# Designing a minibinder against a YdhG-like protein

The target was a YdhG-like domain-containing protein from Bacilli.

Target sequence: MTYQQKTLPTKVDPKEHIEALDVSKTKKEDGLKLLKIFTEETGEEPVMWGPSIIGYGIYEYTTTSGIEGVWPMTGFSIQKARFSLYLKFDKKISQQFLDRIGKYKAGVSCVYVNKLADIDEEVLREFIREGYQYMQSHFKTIDRL

Starting binder: DEDEEEMMALFGLAQDAMVVMFNGDSEDAKELLKFFAKAMKEMLKKSKNEEFKKEVKEFYKFLKKNQ

All structures were computed, as was each verdict on whether a mutation strengthened, weakened or maintained binding; nothing was measured.

## The target's N-terminus and the strand around Y61

The first candidate, A9K, left predicted affinity about the same. On binder helix 1, A9 had rested against the target's Y61 and T63. The longer lysine also reached T62 and F139 and hydrogen-bonded to the T62 backbone, but hydrogen bonds from binder E4 and E6 were lost, perhaps cancelling any benefit. The starting design remained the incumbent, the best so far.

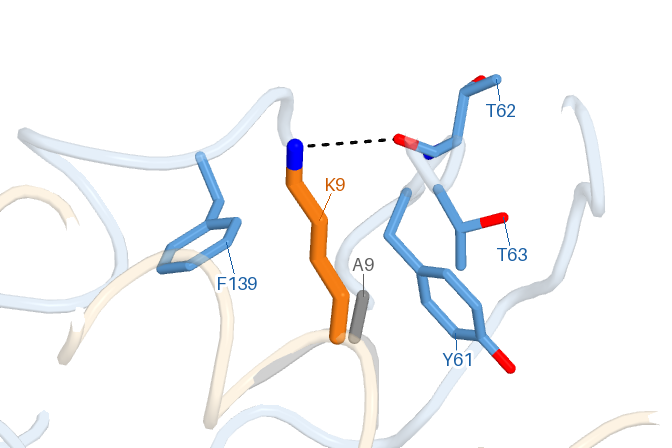
A9K beside target Y61, T62, T63 and F139, with the old side chain in gray, the new one in orange and target residues in blue. Only one of the repeated predictions is pictured each time, with dashes for its possible hydrogen bonds; the description keeps to bonds found in a majority of the models.

D16L+F35L brought a large predicted loss and was discarded. Binder D16 had hydrogen-bonded to the target's Y3 and T7 and to the backbone of K6 and T7, while F35, on helix 2, covered target M1, T2, Y3 and I67. The candidate could not be placed reliably on the target. Leucine's side chain cannot form hydrogen bonds, a plausible cause at position 16, though F35L may have contributed.

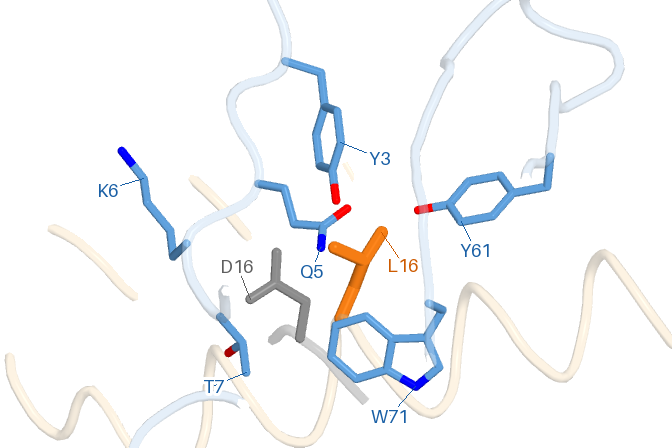
D16L overlaid on the earlier design's pose, with target Y3, K6, T7 and W71.

With F11I+F35V+A39H+M43Y, predicted affinity held steady, and the incumbent stayed. Binder I11 kept target K88 but lost S109, and V35 retained only Y3 from the phenylalanine's broad patch. H39 added hydrogen bonds to target T63 and S65, while Y43 found no lasting partner. The histidine may have compensated for the smaller hydrophobic residues.

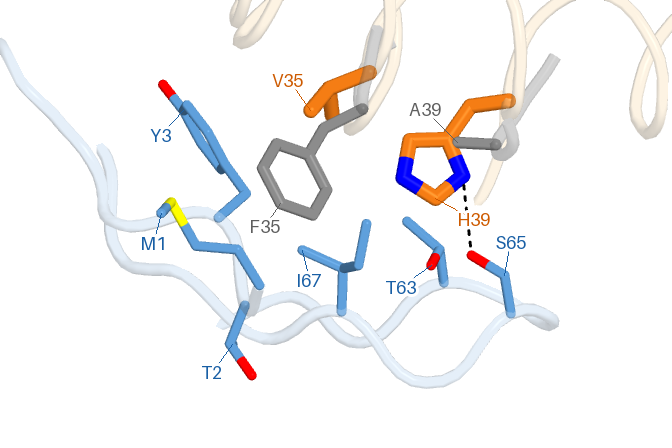
F35V and A39H near target M1, Y3, T63, S65 and I67.

## The aromatic surface from Y59 to W71

M8V+E31M was predicted to impair binding and was dropped. Binder M8 had lain among the target's Y59, M135 and F139; valine kept these neighbours and added F89. On helix 2, residue 31 moved from target M1 to K6. The contacts give no clear explanation, although a short, branched valine may fill the hydrophobic site less well and is less suited to a helix.

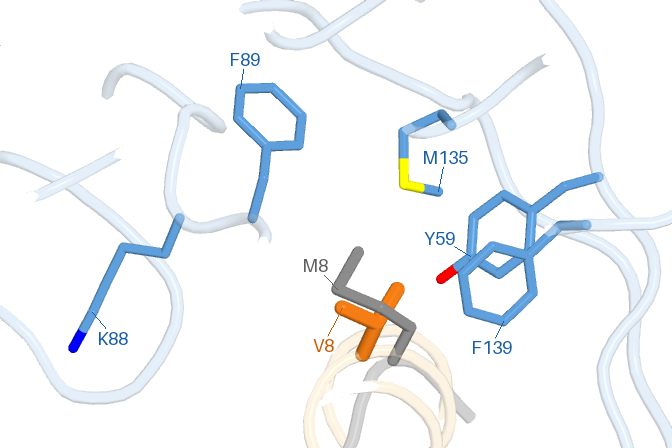
M8V among target Y59, F89, M135 and F139.

Predicted affinity fell with F11W+Q15F, so neither mutation was kept. Binder Q15 had hydrogen-bonded to target W71 and the S109 backbone. Phenylalanine still touched W71, Y86 and S109 but could make neither bond, and W11 lost the contact with target K88. This suggests that covering the surface is not enough where the target offers polar partners.

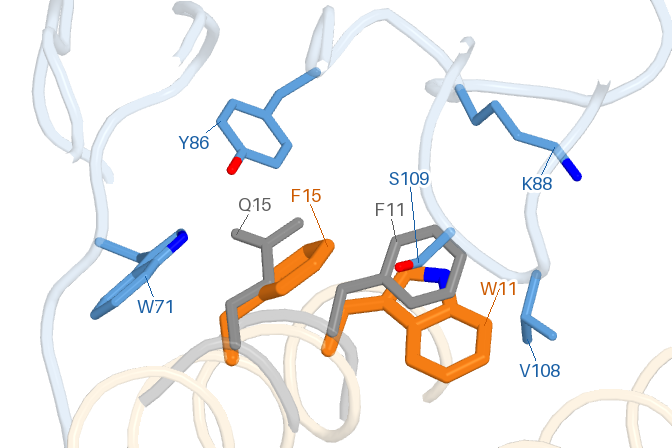
Q15F and F11W with target W71, Y86, K88 and S109.

G12A gave a predicted gain and became the incumbent. The glycine, in the middle of binder helix 1, had only grazed the target's Y59, Y61 and W71. Alanine's methyl group settled against the rings of Y61 and W71. As the only mutation, it earned the credit, probably by filling a small gap and by steadying the helix, which glycine tends to loosen.

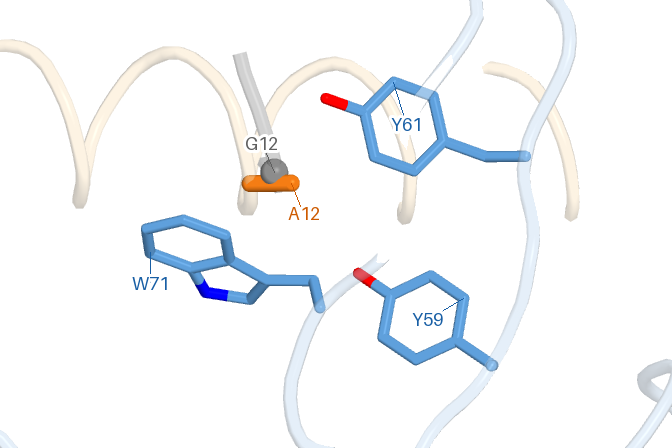
G12A facing target Y59, Y61 and W71.

## The K6 segment and the T63–I67 turn

E6P+D16E made no appreciable difference to predicted affinity and was not adopted. Proline at binder position 6 gave up the contact with target T63. E16 preserved the aspartate's hydrogen bonds to K6 and T7 and reached Y3 as well. A longer acid thus appeared compatible with this site, though its own effect could not be separated from the proline's.

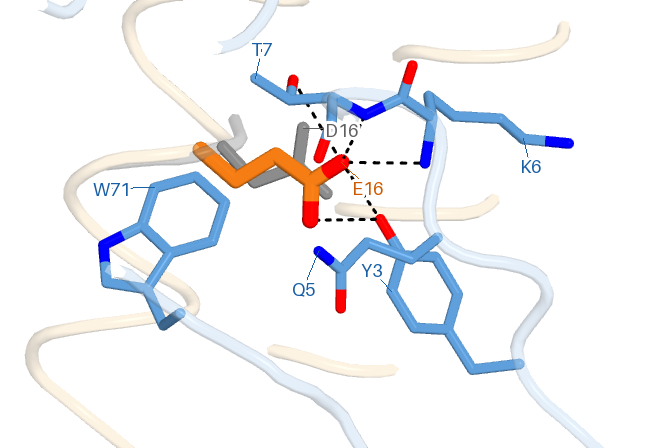
D16E with target Y3, K6, T7 and W71.

A12L+D28K+L32Y+K46L was predicted to diminish binding sharply and was rejected. No dependable complex emerged, so only the old contacts offer clues. Leucine may have overfilled the space against target Y61 and W71, and D28K replaced a salt-bridge partner of target K6 with a like charge. Binder L32 had also fitted against target Y3 and K6, and K46 had hydrogen-bonded to T64, so any of these mutations could have mattered.

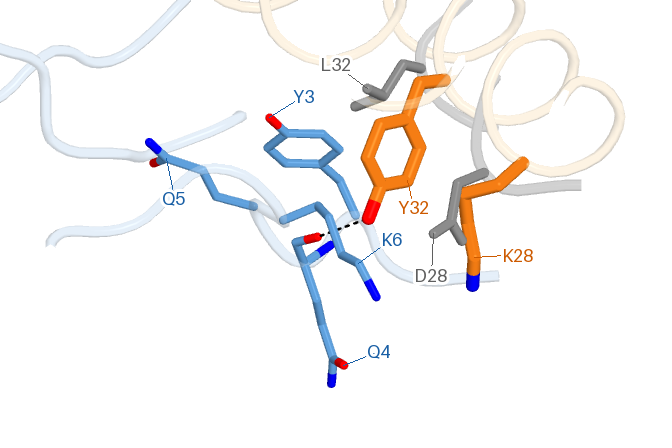
L32Y and D28K near target Y3, Q4, Q5 and K6.

The candidate M7F+L13F+E42Q+F59L showed a predicted loss, leaving the incumbent in place. Binder F13 added target Y61 and T63 to the leucine's contacts with Y3 and I67. However, Q42 lost the glutamate's hydrogen bonds to the T64 backbone and the S65 side chain, and binder F11 slipped off K88 and V108. F7 made no persistent contact, and L59 stayed on target V108. The wider reach at position 13 apparently did not repay the losses.

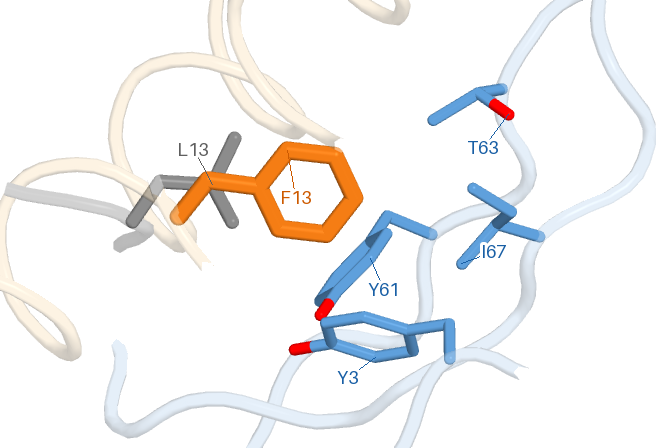
L13F among target Y3, Y61, T63 and I67.

## The F139 patch and the flanking helices

Predicted affinity fell steeply with M8K, which was not retained. The methionine had occupied the hydrophobic site formed by target Y59, M135 and F139, and with lysine the binder had no credible placement. Burying a charge there is probably costly, and the target's nearby K88 and K91 may add repulsion.

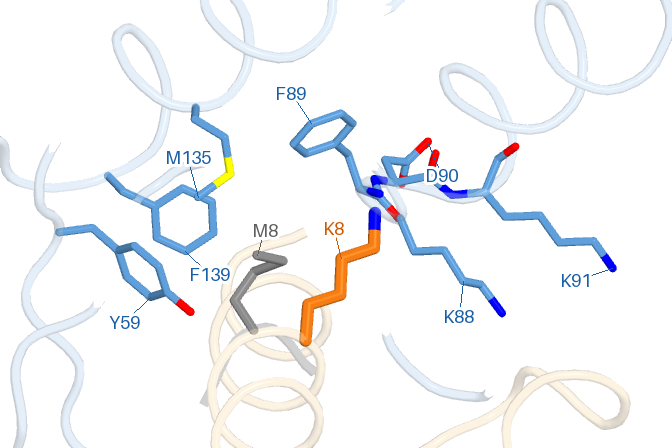
M8K overlaid on the earlier design's pose, with target Y59, K88, K91, M135 and F139.

V56I was neutral for predicted binding, and the incumbent stood. Both side chains, on binder helix 3, only brushed target V108, so the extra carbon seems to have had little to engage.

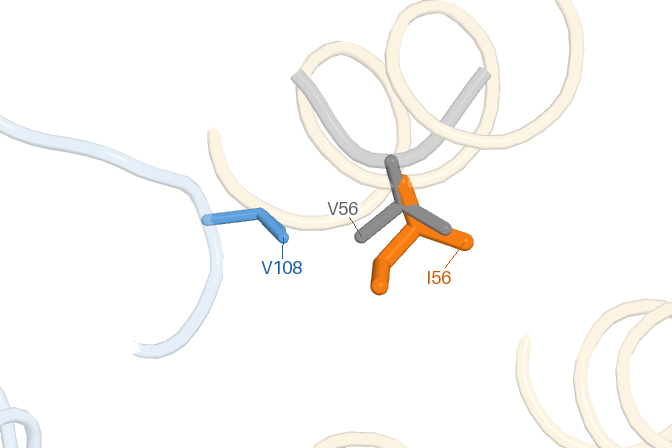
V56I beside target V108.

E5R+K38I was predicted to improve binding, and both mutations were carried forward. On binder helix 2, residue 38 exchanged a contact with target S65 for one with I67, pairing two hydrophobic side chains. R5 touched target F139 less than the glutamate had. The isoleucine is the more visible explanation, but arginine could also have helped by easing repulsion within the binder's acidic N-terminus.

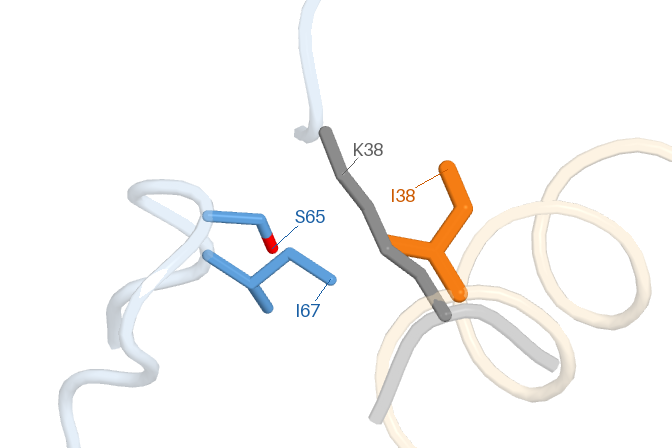
K38I with target S65 and I67.

## Along the binder's first helix

R5L+Q15A led to a predicted loss and was set aside. Binder L5 made closer contact with target F139, but A15 kept only a contact with W71, losing Y86, S109 and the glutamine's hydrogen bonds. As with phenylalanine earlier, removing the amide at position 15 was the likely cost.

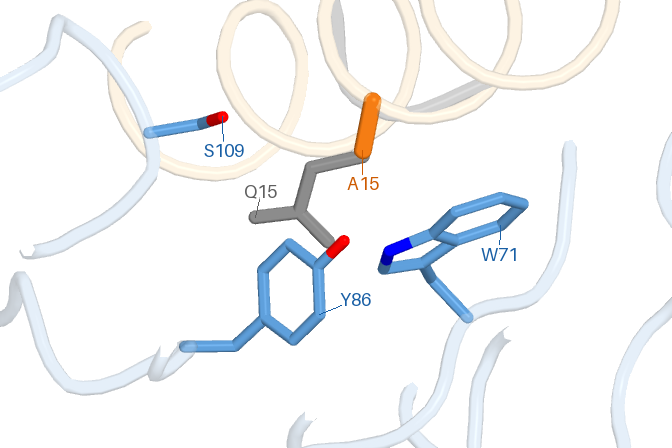
Q15A with target W71, Y86 and S109.

For E6Q+D28E+K34S+E55Q, predicted affinity fell, and the incumbent was unchanged. Binder Q6 gained hydrogen bonds to target T62 and T64, but S34 drew away from M1. E28 and Q55 lost the salt bridges to target K6 and K88, respectively, and binder E31 also let go of K6. These lost charge pairs may have outweighed the new bonds. Even keeping the charge, as in D28E, did not preserve the contact.

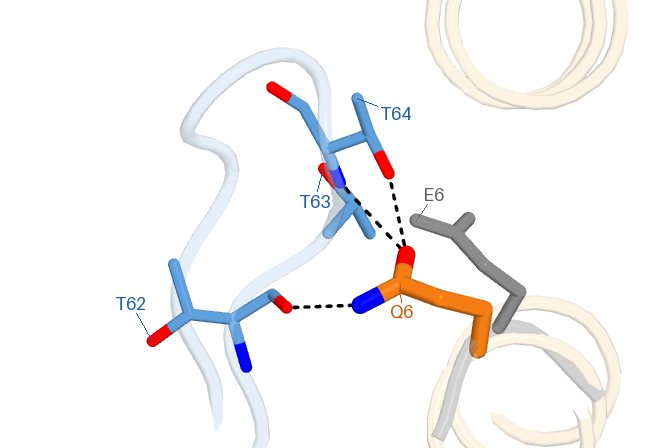
E6Q beside target T62, T63 and T64.

E4L+E6Q+M8F+D16E was predicted to boost binding and took over as the incumbent. Binder F8 kept the methionine's contacts and added target F89 and Y134, plausibly filling the aromatic site more completely. L4 traded a hydrogen bond to target Y134 for nonpolar contact with Y134 and H138. Q6 hydrogen-bonded to target T64, and E16 added a bond to Y3. E6Q and D16E had each appeared in candidates without a predicted gain, which hints at positions 4 and 8, but no mutation was isolated.

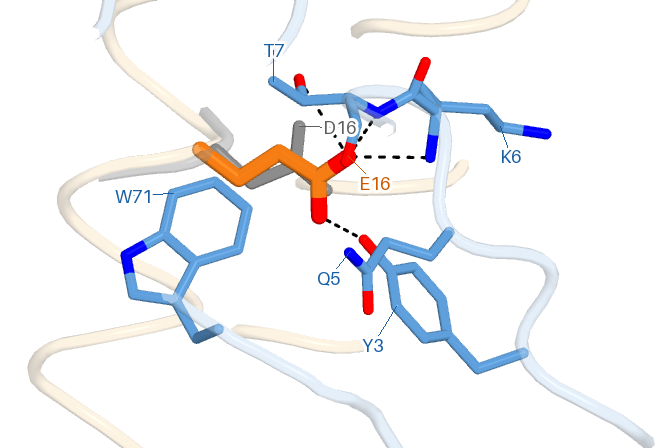
D16E alongside target Y3, K6, T7 and W71.

A14G+L32M left predicted affinity essentially unchanged and was not taken up. Binder A14 had only skimmed target V108 and S109, so glycine had little contact to lose, and M32 lay against target Y3 just as leucine had.

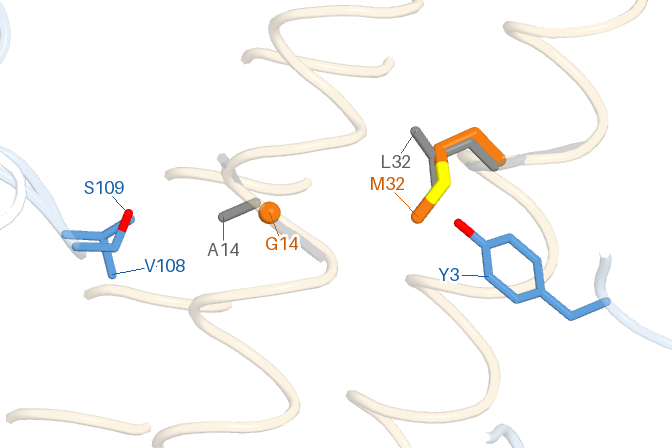
L32M and A14G with target Y3, V108 and S109.

Q15E+D28N caused a large predicted loss and was abandoned. Binder E15 still hydrogen-bonded to target W71 but bound the side chain of S109 in place of its backbone. A charged glutamate cannot donate a hydrogen bond as glutamine can, and costs more to bury. Meanwhile, neutral N28 lost the salt bridge to target K6, as did binder E31, which probably compounded the loss.

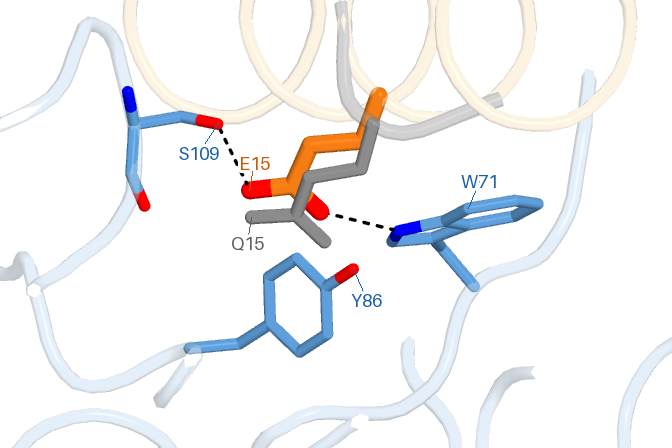
Q15E with target W71, Y86 and S109.

Q15E+F22R was also predicted to impair binding, though less severely, and the incumbent remained. Binder E15 again lacked the bond to the S109 backbone, and a new salt bridge to target K88 did not rescue it. R22 picked up a contact with target Q79. Every candidate that replaced Q15 showed a predicted loss, which points to the glutamine's importance, although each carried another mutation.

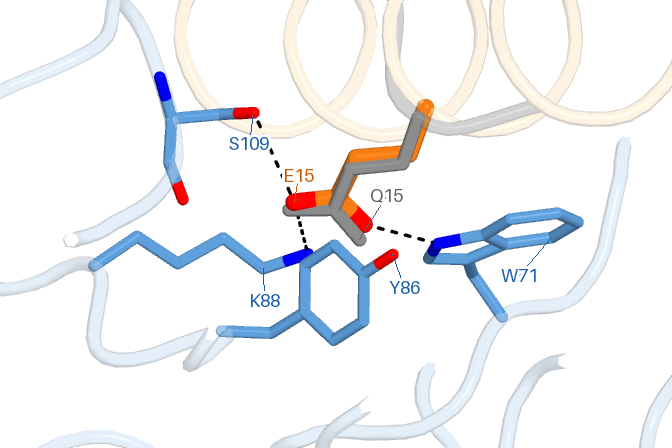
Q15E with target W71, Y86, K88 and S109.

## What the target wants from a binder

The best design combined E4L+E5R+E6Q+M8F+G12A+D16E+K38I, for a large predicted gain over the start and a confidently modelled interface.

Final binder: DEDLRQMFALFALAQEAMVVMFNGDSEDAKELLKFFAIAMKEMLKKSKNEEFKKEVKEFYKFLKKNQ

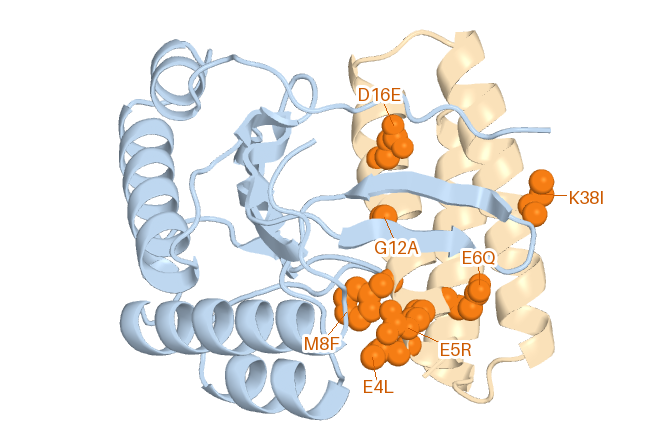
The final complex, with the target in pale blue, the binder in pale orange and side chains that differ from the start as orange spheres.

The predictions favored an interface carried by binder helix 1. Position 8 called for a large hydrophobic side chain, such as phenylalanine, among target Y59, F89, Y134, M135 and F139, with leucine at position 4 beside it. Position 12 suited a small alanine against target Y61 and W71. Position 15 favored glutamine, bonding to target W71 and the S109 backbone, and position 16 an acid that could engage target Y3, K6 and T7.

On helix 2, the predictions favored aspartate at position 28 to pair with target K6, hydrophobic residues at 35 and 38 against I67, and glutamate at 42 bonding to T64 and S65. Helix 3 made little contact in the final model.

The clearest thing to avoid was lysine at position 8. On evidence from combined mutations, the predictions also disfavored bulk at 12, a nonpolar residue at 16, and replacing Q15 or D28.